Biochemist: This site on a bacterial protein-tyrosine-phosphatase mixes greasy side chains with charged residues, histidines and exposed backbone. How can a nanobody cover the greasy parts without stripping water from polar groups and leaving them unpaired?

Structural biologist: We can only ask a model: the structures and all effects on binding here are computed, and none is measured.

Biochemist: The target sequence is: MEKIERRMKIVFVCTGNTCRSPMAEIVFKKLLAEKLGCHIHELPDKGFEILSGGLAAYDGMAASPNATIVVQKLGVSLEDHQSRYVDVDLIKHSDAVLVMTKNHLDIFQDRFHDQHLPVHMLSFSGSDISDPFGGDEKVYSQCLSEIQENLRHLVFKILS

The starting nanobody is: QVQLQESGGGLVQAGGSLRLSCAASGTILRLRNTGWYRQAPGKEREFVATIGMLGWLLYADSVKGRFTISRDNAKNTVYLQMNSLKPEDTAVYYCAVRVSGPGGREYWGQGTQVTVSS

Co-folded model of the target and the binder:
Amino acid sequence: MEKIERRMKIVFVCTGNTCRSPMAEIVFKKLLAEKLGCHIHELPDKGFEILSGGLAAYDGMAASPNATIVVQKLGVSLEDHQSRYVDVDLIKHSDAVLVMTKNHLDIFQDRFHDQHLPVHMLSFSGSDISDPFGGDEKVYSQCLSEIQENLRHLVFKILS
Amino acid sequence: QVQLQESGGGLVQAGGSLRLSCAASGTILRLRNTGWYRQAPGKEREFVATIGMLGWLLYADSVKGRFTISRDNAKNTVYLQMNSLKPEDTAVYYCAVRVSGPGGREYWGQGTQVTVSS
Repeated sequence: MEKIERRMKIVFVCTGNTCRSPMAEIVFKKLLAEKLGCHIHELPDKGFEILSGGLAAYDGMAASPNATIVVQKLGVSLEDHQSRYVDVDLIKHSDAVLVMTKNHLDIFQDRFHDQHLPVHMLSFSGSDISDPFGGDEKVYSQCLSEIQENLRHLVFKILS
Repeated sequence: QVQLQESGGGLVQAGGSLRLSCAASGTILRLRNTGWYRQAPGKEREFVATIGMLGWLLYADSVKGRFTISRDNAKNTVYLQMNSLKPEDTAVYYCAVRVSGPGGREYWGQGTQVTVSS
């Protein structure tokens, strides 16, 4: 397979970039690395740029403690995560922008319609990914399960 | 190196149909966002439609409902089916591939002329 065929940029987007999109980012990296038989840190060398941001994020915020706790059970860490505001520099040249809810989709399309970017909901069924903000660890685990199911389908589609 | 070849343009009467093809060397279109753009005389190039790497579709408002973009991975070809053509659809149509990552850029074909007569 030619090197150019594996170069991809994927950006996960939620509101604050502290709960859903950081979990989606790190879990997607984990699943993709597993299918490729490599470590997460090797993904850039294999042509993957996987990022996340928030439509109303403040830059530099840590991931929610509960988001960090639940992904740690999967063997991955959000301890170094820093939230990032969604601007043109984050999303330009993306192969896909994946949002968590219909409301996110509407806001993104209104704000960035002139960029002609391929934005779509993460959920293949078209349902919103539930917002765990303010919830306990069980709420975050349920949200993560929704994210994982959709990310398994995404990895399959990308690699097939 | 990416090379793109458009075909299928021509002269058609208003209300008619044309199908454009964009064939690429190698397998580049399978994993990339590929789009159609058009440029009429004296105007800037404008977006028409794109098909994303996962099959997601985006259309300009002016062509929505009339044009359909599709991809045949076996032939490494992207199509634009243009129905209900109007004189304002007259333009040179280009296909383009967007490549992300280091040195990310757009690759363009040579274009194919579409002329819609009233």

Numbering runs sequentially along each chain, with no antibody scheme. What does L31I+R98E+P102F, spanning the binder's CDR1 and CDR3, do?

Structural biologist: Predicted binding is weaker, so the starting design remains our reference. The original residues only graze the target: L31 near M8, R98 near D95 and P102 near R7. The mutant has no reliable docked position, so I cannot single out a cause.

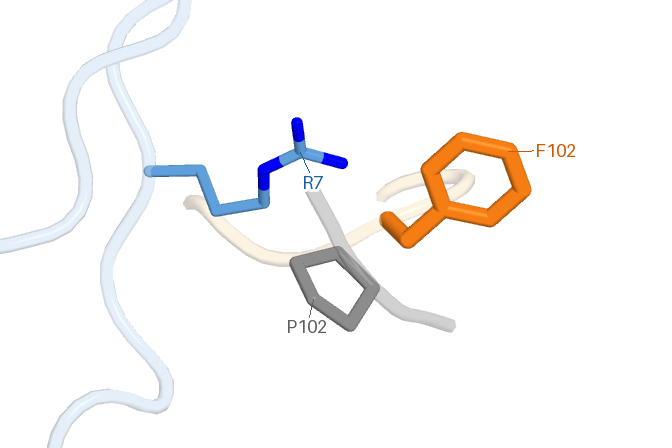
P102F is shown beside target R7, with the old side chain gray, the new one orange and target residues blue. Each close-up shows one of several predicted models, with close polar atoms joined by dashes; the text counts only contacts that most of the models share.

Biochemist: What about N33S+L54D+L58I, in CDR1 and CDR2?

Structural biologist: That is predicted to be harmful. Binder N33 hydrogen-bonds to the target backbone at S94 and D95, L54 rests on target L154 and K157, and L58 on target H116. A carboxylate beside that target leucine could be costly, but these substitutions come together and the mutant's placement is uncertain.

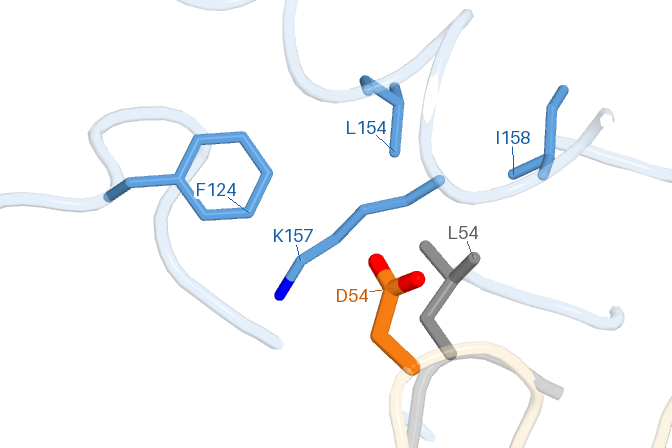
L54D is shown with target F124, L154, K157 and I158.

Biochemist: And R98S alone, in CDR3?

Structural biologist: Predicted binding is much stronger, and this becomes the reference. The arginine merely brushes target D95, Q115 and H116, whereas serine hydrogen-bonds to target H93. Binder N33 loses its backbone bond to target D95, but shedding a long, poorly engaged side chain plausibly outweighs that.

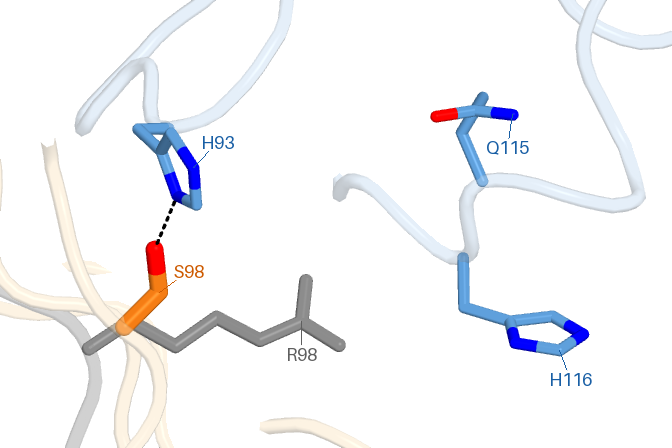
R98S is shown with target H93, Q115 and H116.

Biochemist: How does I28N+W56Y+L58T, in CDR1 and CDR2, compare?

Structural biologist: It is predicted to be harmful. Position 28 hardly engages the target either way. W56 lies against target A96, L98, P118 and H120; tyrosine leaves the first two, covers L117 through H120 and hydrogen-bonds to Q109. T58 loses the leucine's contact with target H116. Reduced hydrophobic burial could explain the result.

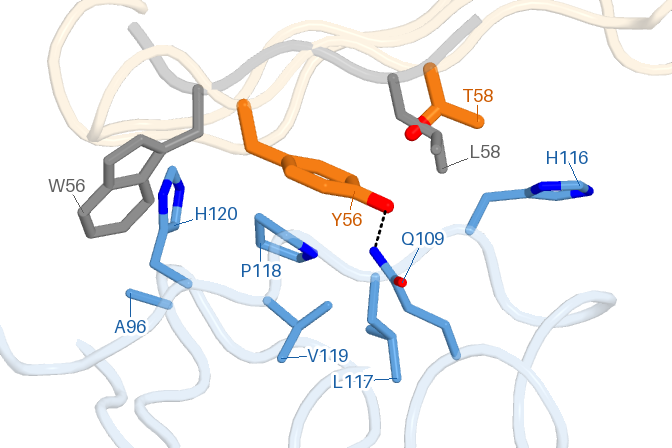
W56Y and L58T are shown with target A96, Q109 and H116 through H120.

Biochemist: What does W56Y do by itself?

Structural biologist: Predicted binding is again weaker than the reference. The tyrosine still trades target A96 and L98 for L117 and V119, this time with no bond to Q109. In this background, the larger indole seems better able to reach that nonpolar patch.

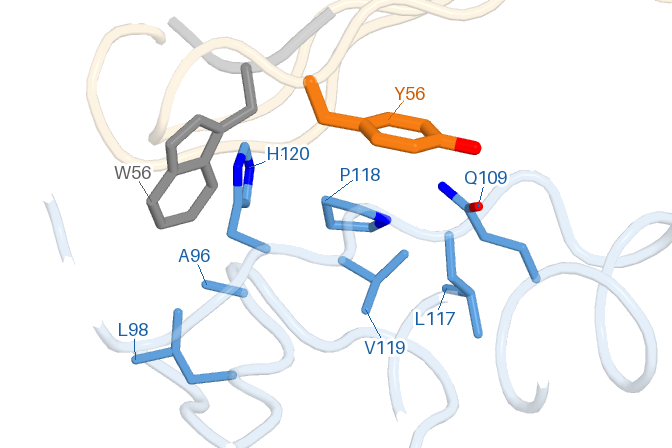
W56Y is shown with target A96, L98, Q109 and L117 through H120.

Biochemist: And M53F+W56Y+S100G, across CDR2 and CDR3?

Structural biologist: Together they are predicted to be helpful, and all three enter the reference. F53 keeps methionine's contacts with target M8 and I158, adds L154, and bonds through its backbone to H120. Y56 now hydrogen-bonds to the backbone of target L117. G100 holds target D95 through its backbone, replacing the serine's bond, while binder S98 lets go of target H93. Since W56Y alone is unfavorable, its companions probably compensate or change its setting, but I cannot divide the credit.

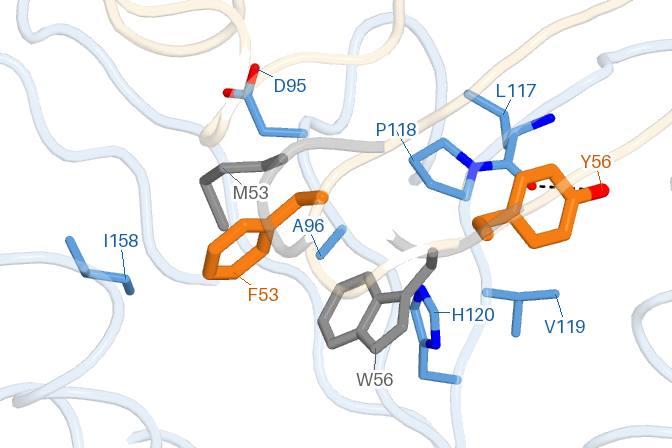
W56Y and M53F are shown with target D95, A96, L117 through H120 and I158.

Biochemist: What happens with I28T+Y56H+G100V, one substitution in each CDR?

Structural biologist: Predicted binding is far weaker. T28 gives up isoleucine's contact with target I4, and H56 shifts the backbone hydrogen bond from target L117 to V119. V100 presses against target K9 and H93 but loses the bond to D95. CDR1 also loses bonds to target E5, so the damage could have several sources.

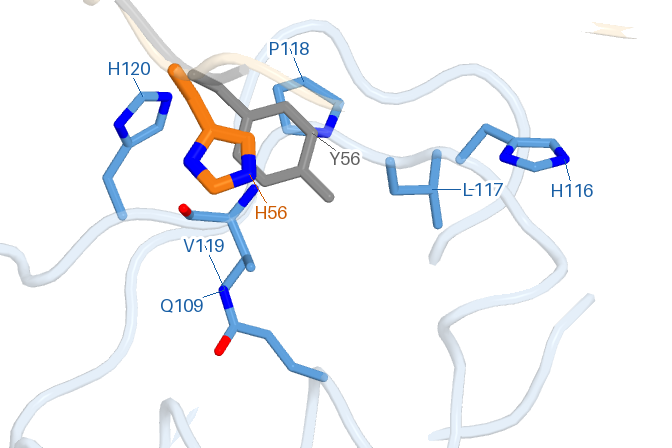
Y56H is shown with target Q109 and H116 through H120.

Biochemist: And G100L on its own?

Structural biologist: It is predicted to be very harmful, and the mutant has no dependable binding geometry. Glycine brings the binder's backbone up to target D95, and I suspect that approach leaves too little room for leucine.

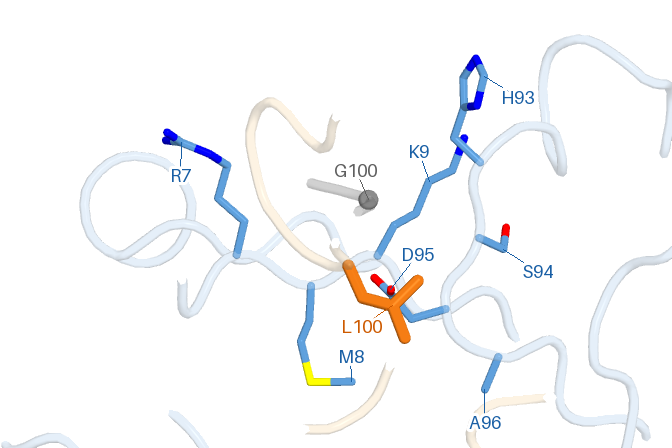
G100L, overlaid on the reference's pose, is shown with target R7 through K9 and H93 through A96.

Biochemist: Back at position 98, what about S98V?

Structural biologist: Predicted binding is stronger, making this the new reference. Serine by now only skims target D95, while valine sits against target H93. Binder G104 gains a backbone bond to that histidine and F53 reaches target K157, although CDR1 loses contacts with target I4 and E5. A compact nonpolar group seems to suit the histidine ring.

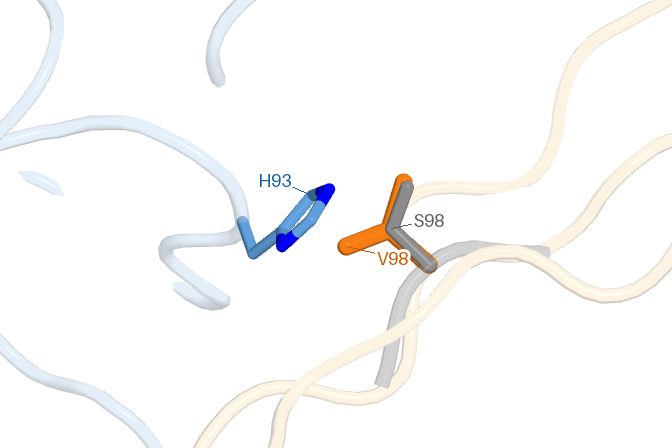
S98V is shown with target H93.

Biochemist: What if CDR2 takes Y56I?

Structural biologist: That is predicted to be harmless, with no real gain, so tyrosine stays. Isoleucine touches target P118 and H120 but cannot make the hydroxyl's bond to the L117 backbone. Meanwhile binder N33 switches backbone partners from target H116 to S94 and D95, and T50 meets target P118. These exchanges may roughly cancel.

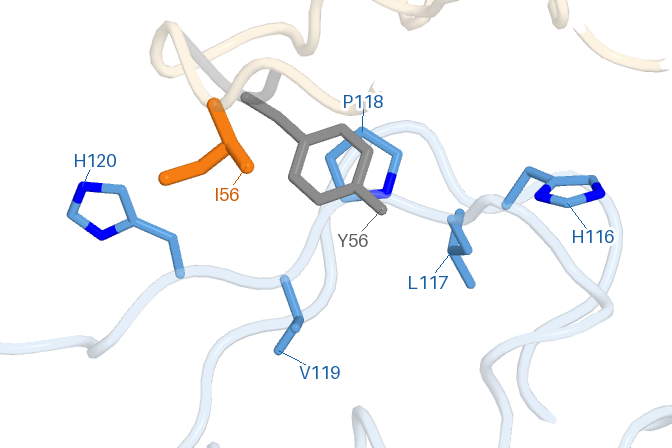
Y56I is shown with target H116 through H120.

Biochemist: And F53L, in the same loop?

Structural biologist: Here predicted binding is much weaker. Leucine keeps target M8 and I158 and touches D95, but loses L154, K157 and the backbone bond to H120. Binder R30 and L31 also lose their hold on target K157 and M8, respectively. The broad phenyl ring apparently spans this hydrophobic patch and helps seat CDR1.

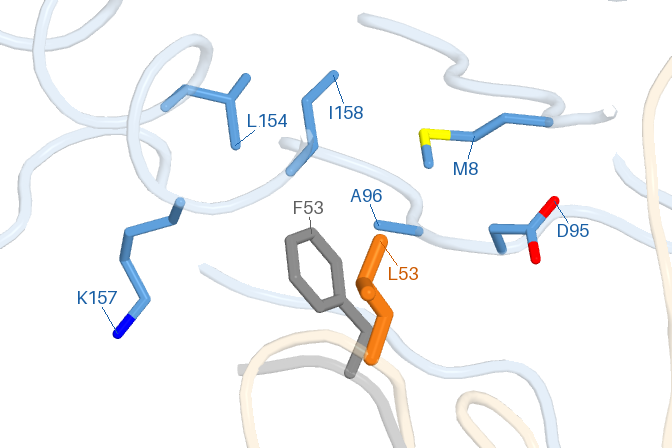
F53L is shown with target M8, D95, A96, L154, K157 and I158.

Biochemist: How does G101L fare in CDR3?

Structural biologist: It is predicted to be very harmful. Glycine lies lightly against target R7 through K9, G47, E49 and D95. Leucine leans on E49, while binder P102 loses target G47 and G104 loses its bond to target H93. The added bulk probably displaces the loop.

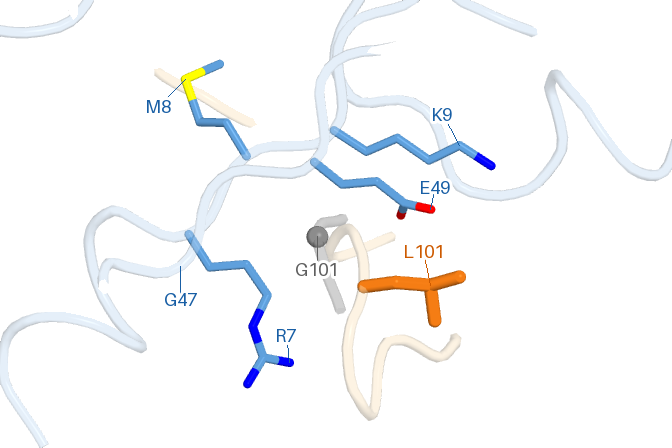
G101L is shown with target R7, M8, K9, G47 and E49.

Biochemist: What about N33S alone, in CDR1?

Structural biologist: Predicted binding is essentially unchanged, and the reference keeps asparagine. N33 bonds to the backbone of target H116 and rests on P118; serine only grazes P118. The contacts don't explain why that loss costs so little.

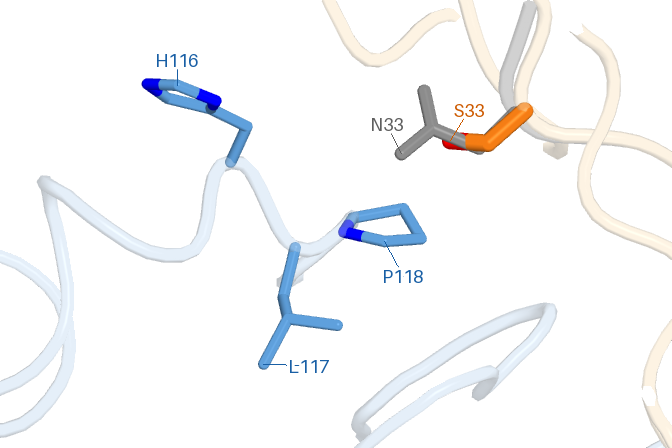
N33S is shown with target H116, L117 and P118.

Biochemist: And L54T+P102E+R105E, in CDR2 and CDR3?

Structural biologist: The combination is predicted to be very harmful. L54 nestles among target H120, F124, L154 and K157; threonine retains only H120, adding a hydrogen bond there. E102 moves proline's backbone bond from target R7 to E49, and E105 loses arginine's faint contact with target H93. Lost hydrophobic packing and extra negative charge near target E49 are both plausible causes.

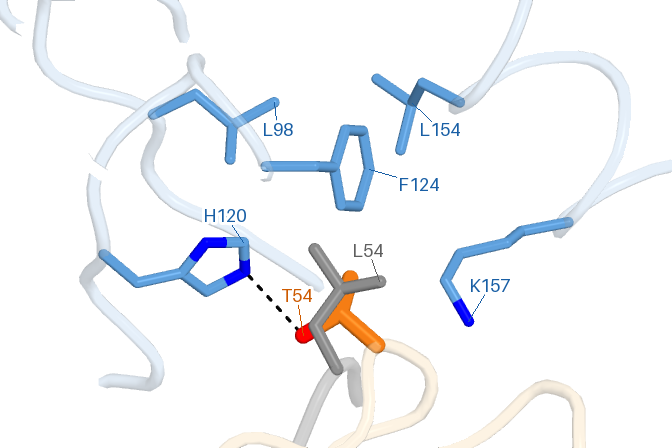
L54T is shown with target L98, H120, F124, L154 and K157.

Biochemist: What does G101M do?

Structural biologist: Predicted binding is weaker. Methionine lies along target R7, where glycine made only light contact, but binder V99 and P102 lose their interactions with that arginine. New contacts from binder I28 to target I4 and R6 apparently fall short of compensating. Methionine's flexibility may explain why it costs less than leucine.

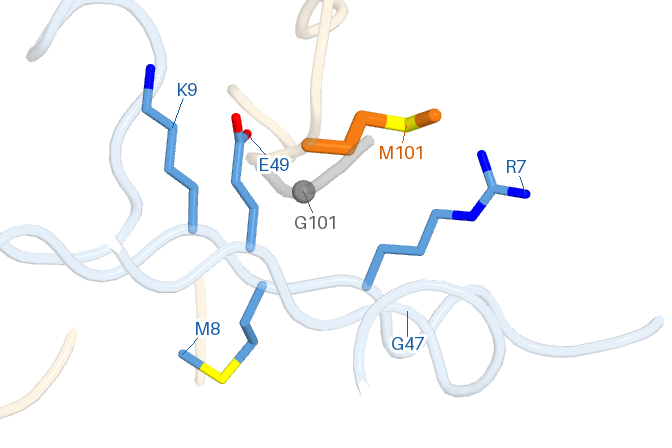
G101M is shown with target R7, M8, K9, G47 and E49.

Biochemist: And G100T, next door?

Structural biologist: It is predicted to be very harmful. Threonine hydrogen-bonds to target D95 and the K9 backbone, and touches H93 and S94, which looks richer than glycine's backbone bond. Yet binder N33 loses its bond to target H116, and F53 loses its bond to target H120 and its contact with K157. Making room for the branched side chain may shift the whole nanobody.

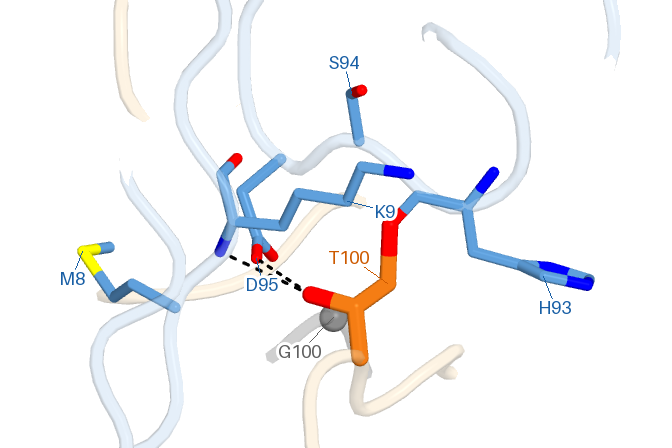
G100T is shown with target M8, K9, H93, S94 and D95.

Biochemist: What about L58F, in CDR2?

Structural biologist: That is predicted to be harmless but no improvement, so leucine stays. Phenylalanine keeps the contact with target H116 and extends to H113, perhaps too superficially to matter.

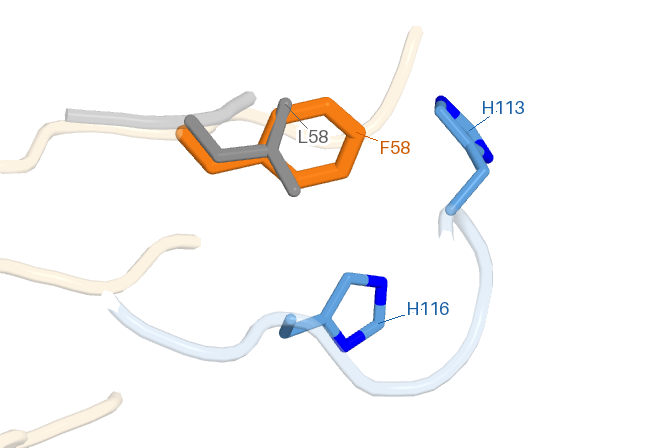
L58F is shown with target H113 and H116.

Biochemist: Which design comes out best overall?

Structural biologist: The one carrying M53F+W56Y+R98V+S100G. Its predicted binding is much stronger than the start's, and its interface is modelled with confidence.

Its sequence is: QVQLQESGGGLVQAGGSLRLSCAASGTILRLRNTGWYRQAPGKEREFVATIGFLGYLLYADSVKGRFTISRDNAKNTVYLQMNSLKPEDTAVYYCAVVVGGPGGREYWGQGTQVTVSS

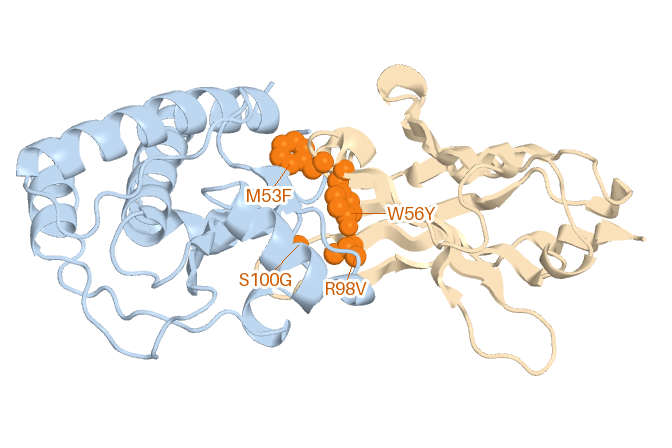
The final complex is shown with the target pale blue, the binder pale orange and side chains that differ from the start as orange spheres.

Biochemist: So what does this target want from a binder?

Structural biologist: The predictions favor a hydrophobic CDR2 beside a slim CDR3. Binder position 53 wants an aromatic ring across target M8, L154, K157 and I158, where leucine falls short. L54 covers the neighboring target H120 and F124; its polar replacements fare poorly, though only in combinations. Position 56 accepts tyrosine or isoleucine over target P118 in the later background, and 58 accepts leucine or phenylalanine against target H116. In CDR1, binder R30 and R32 bond to target backbone and R32 pairs with target D95, though neither is varied, while position 33 tolerates serine.

In CDR3, the predictions favor compact valine at 98 against target H93, and glycines at 100 and 101, which appear to let the loop's backbone reach target R7, H93 and D95. Avoid a long arginine at 98 and bulky or branched side chains at 100 and 101, where new local contacts can come at the expense of the surrounding fit.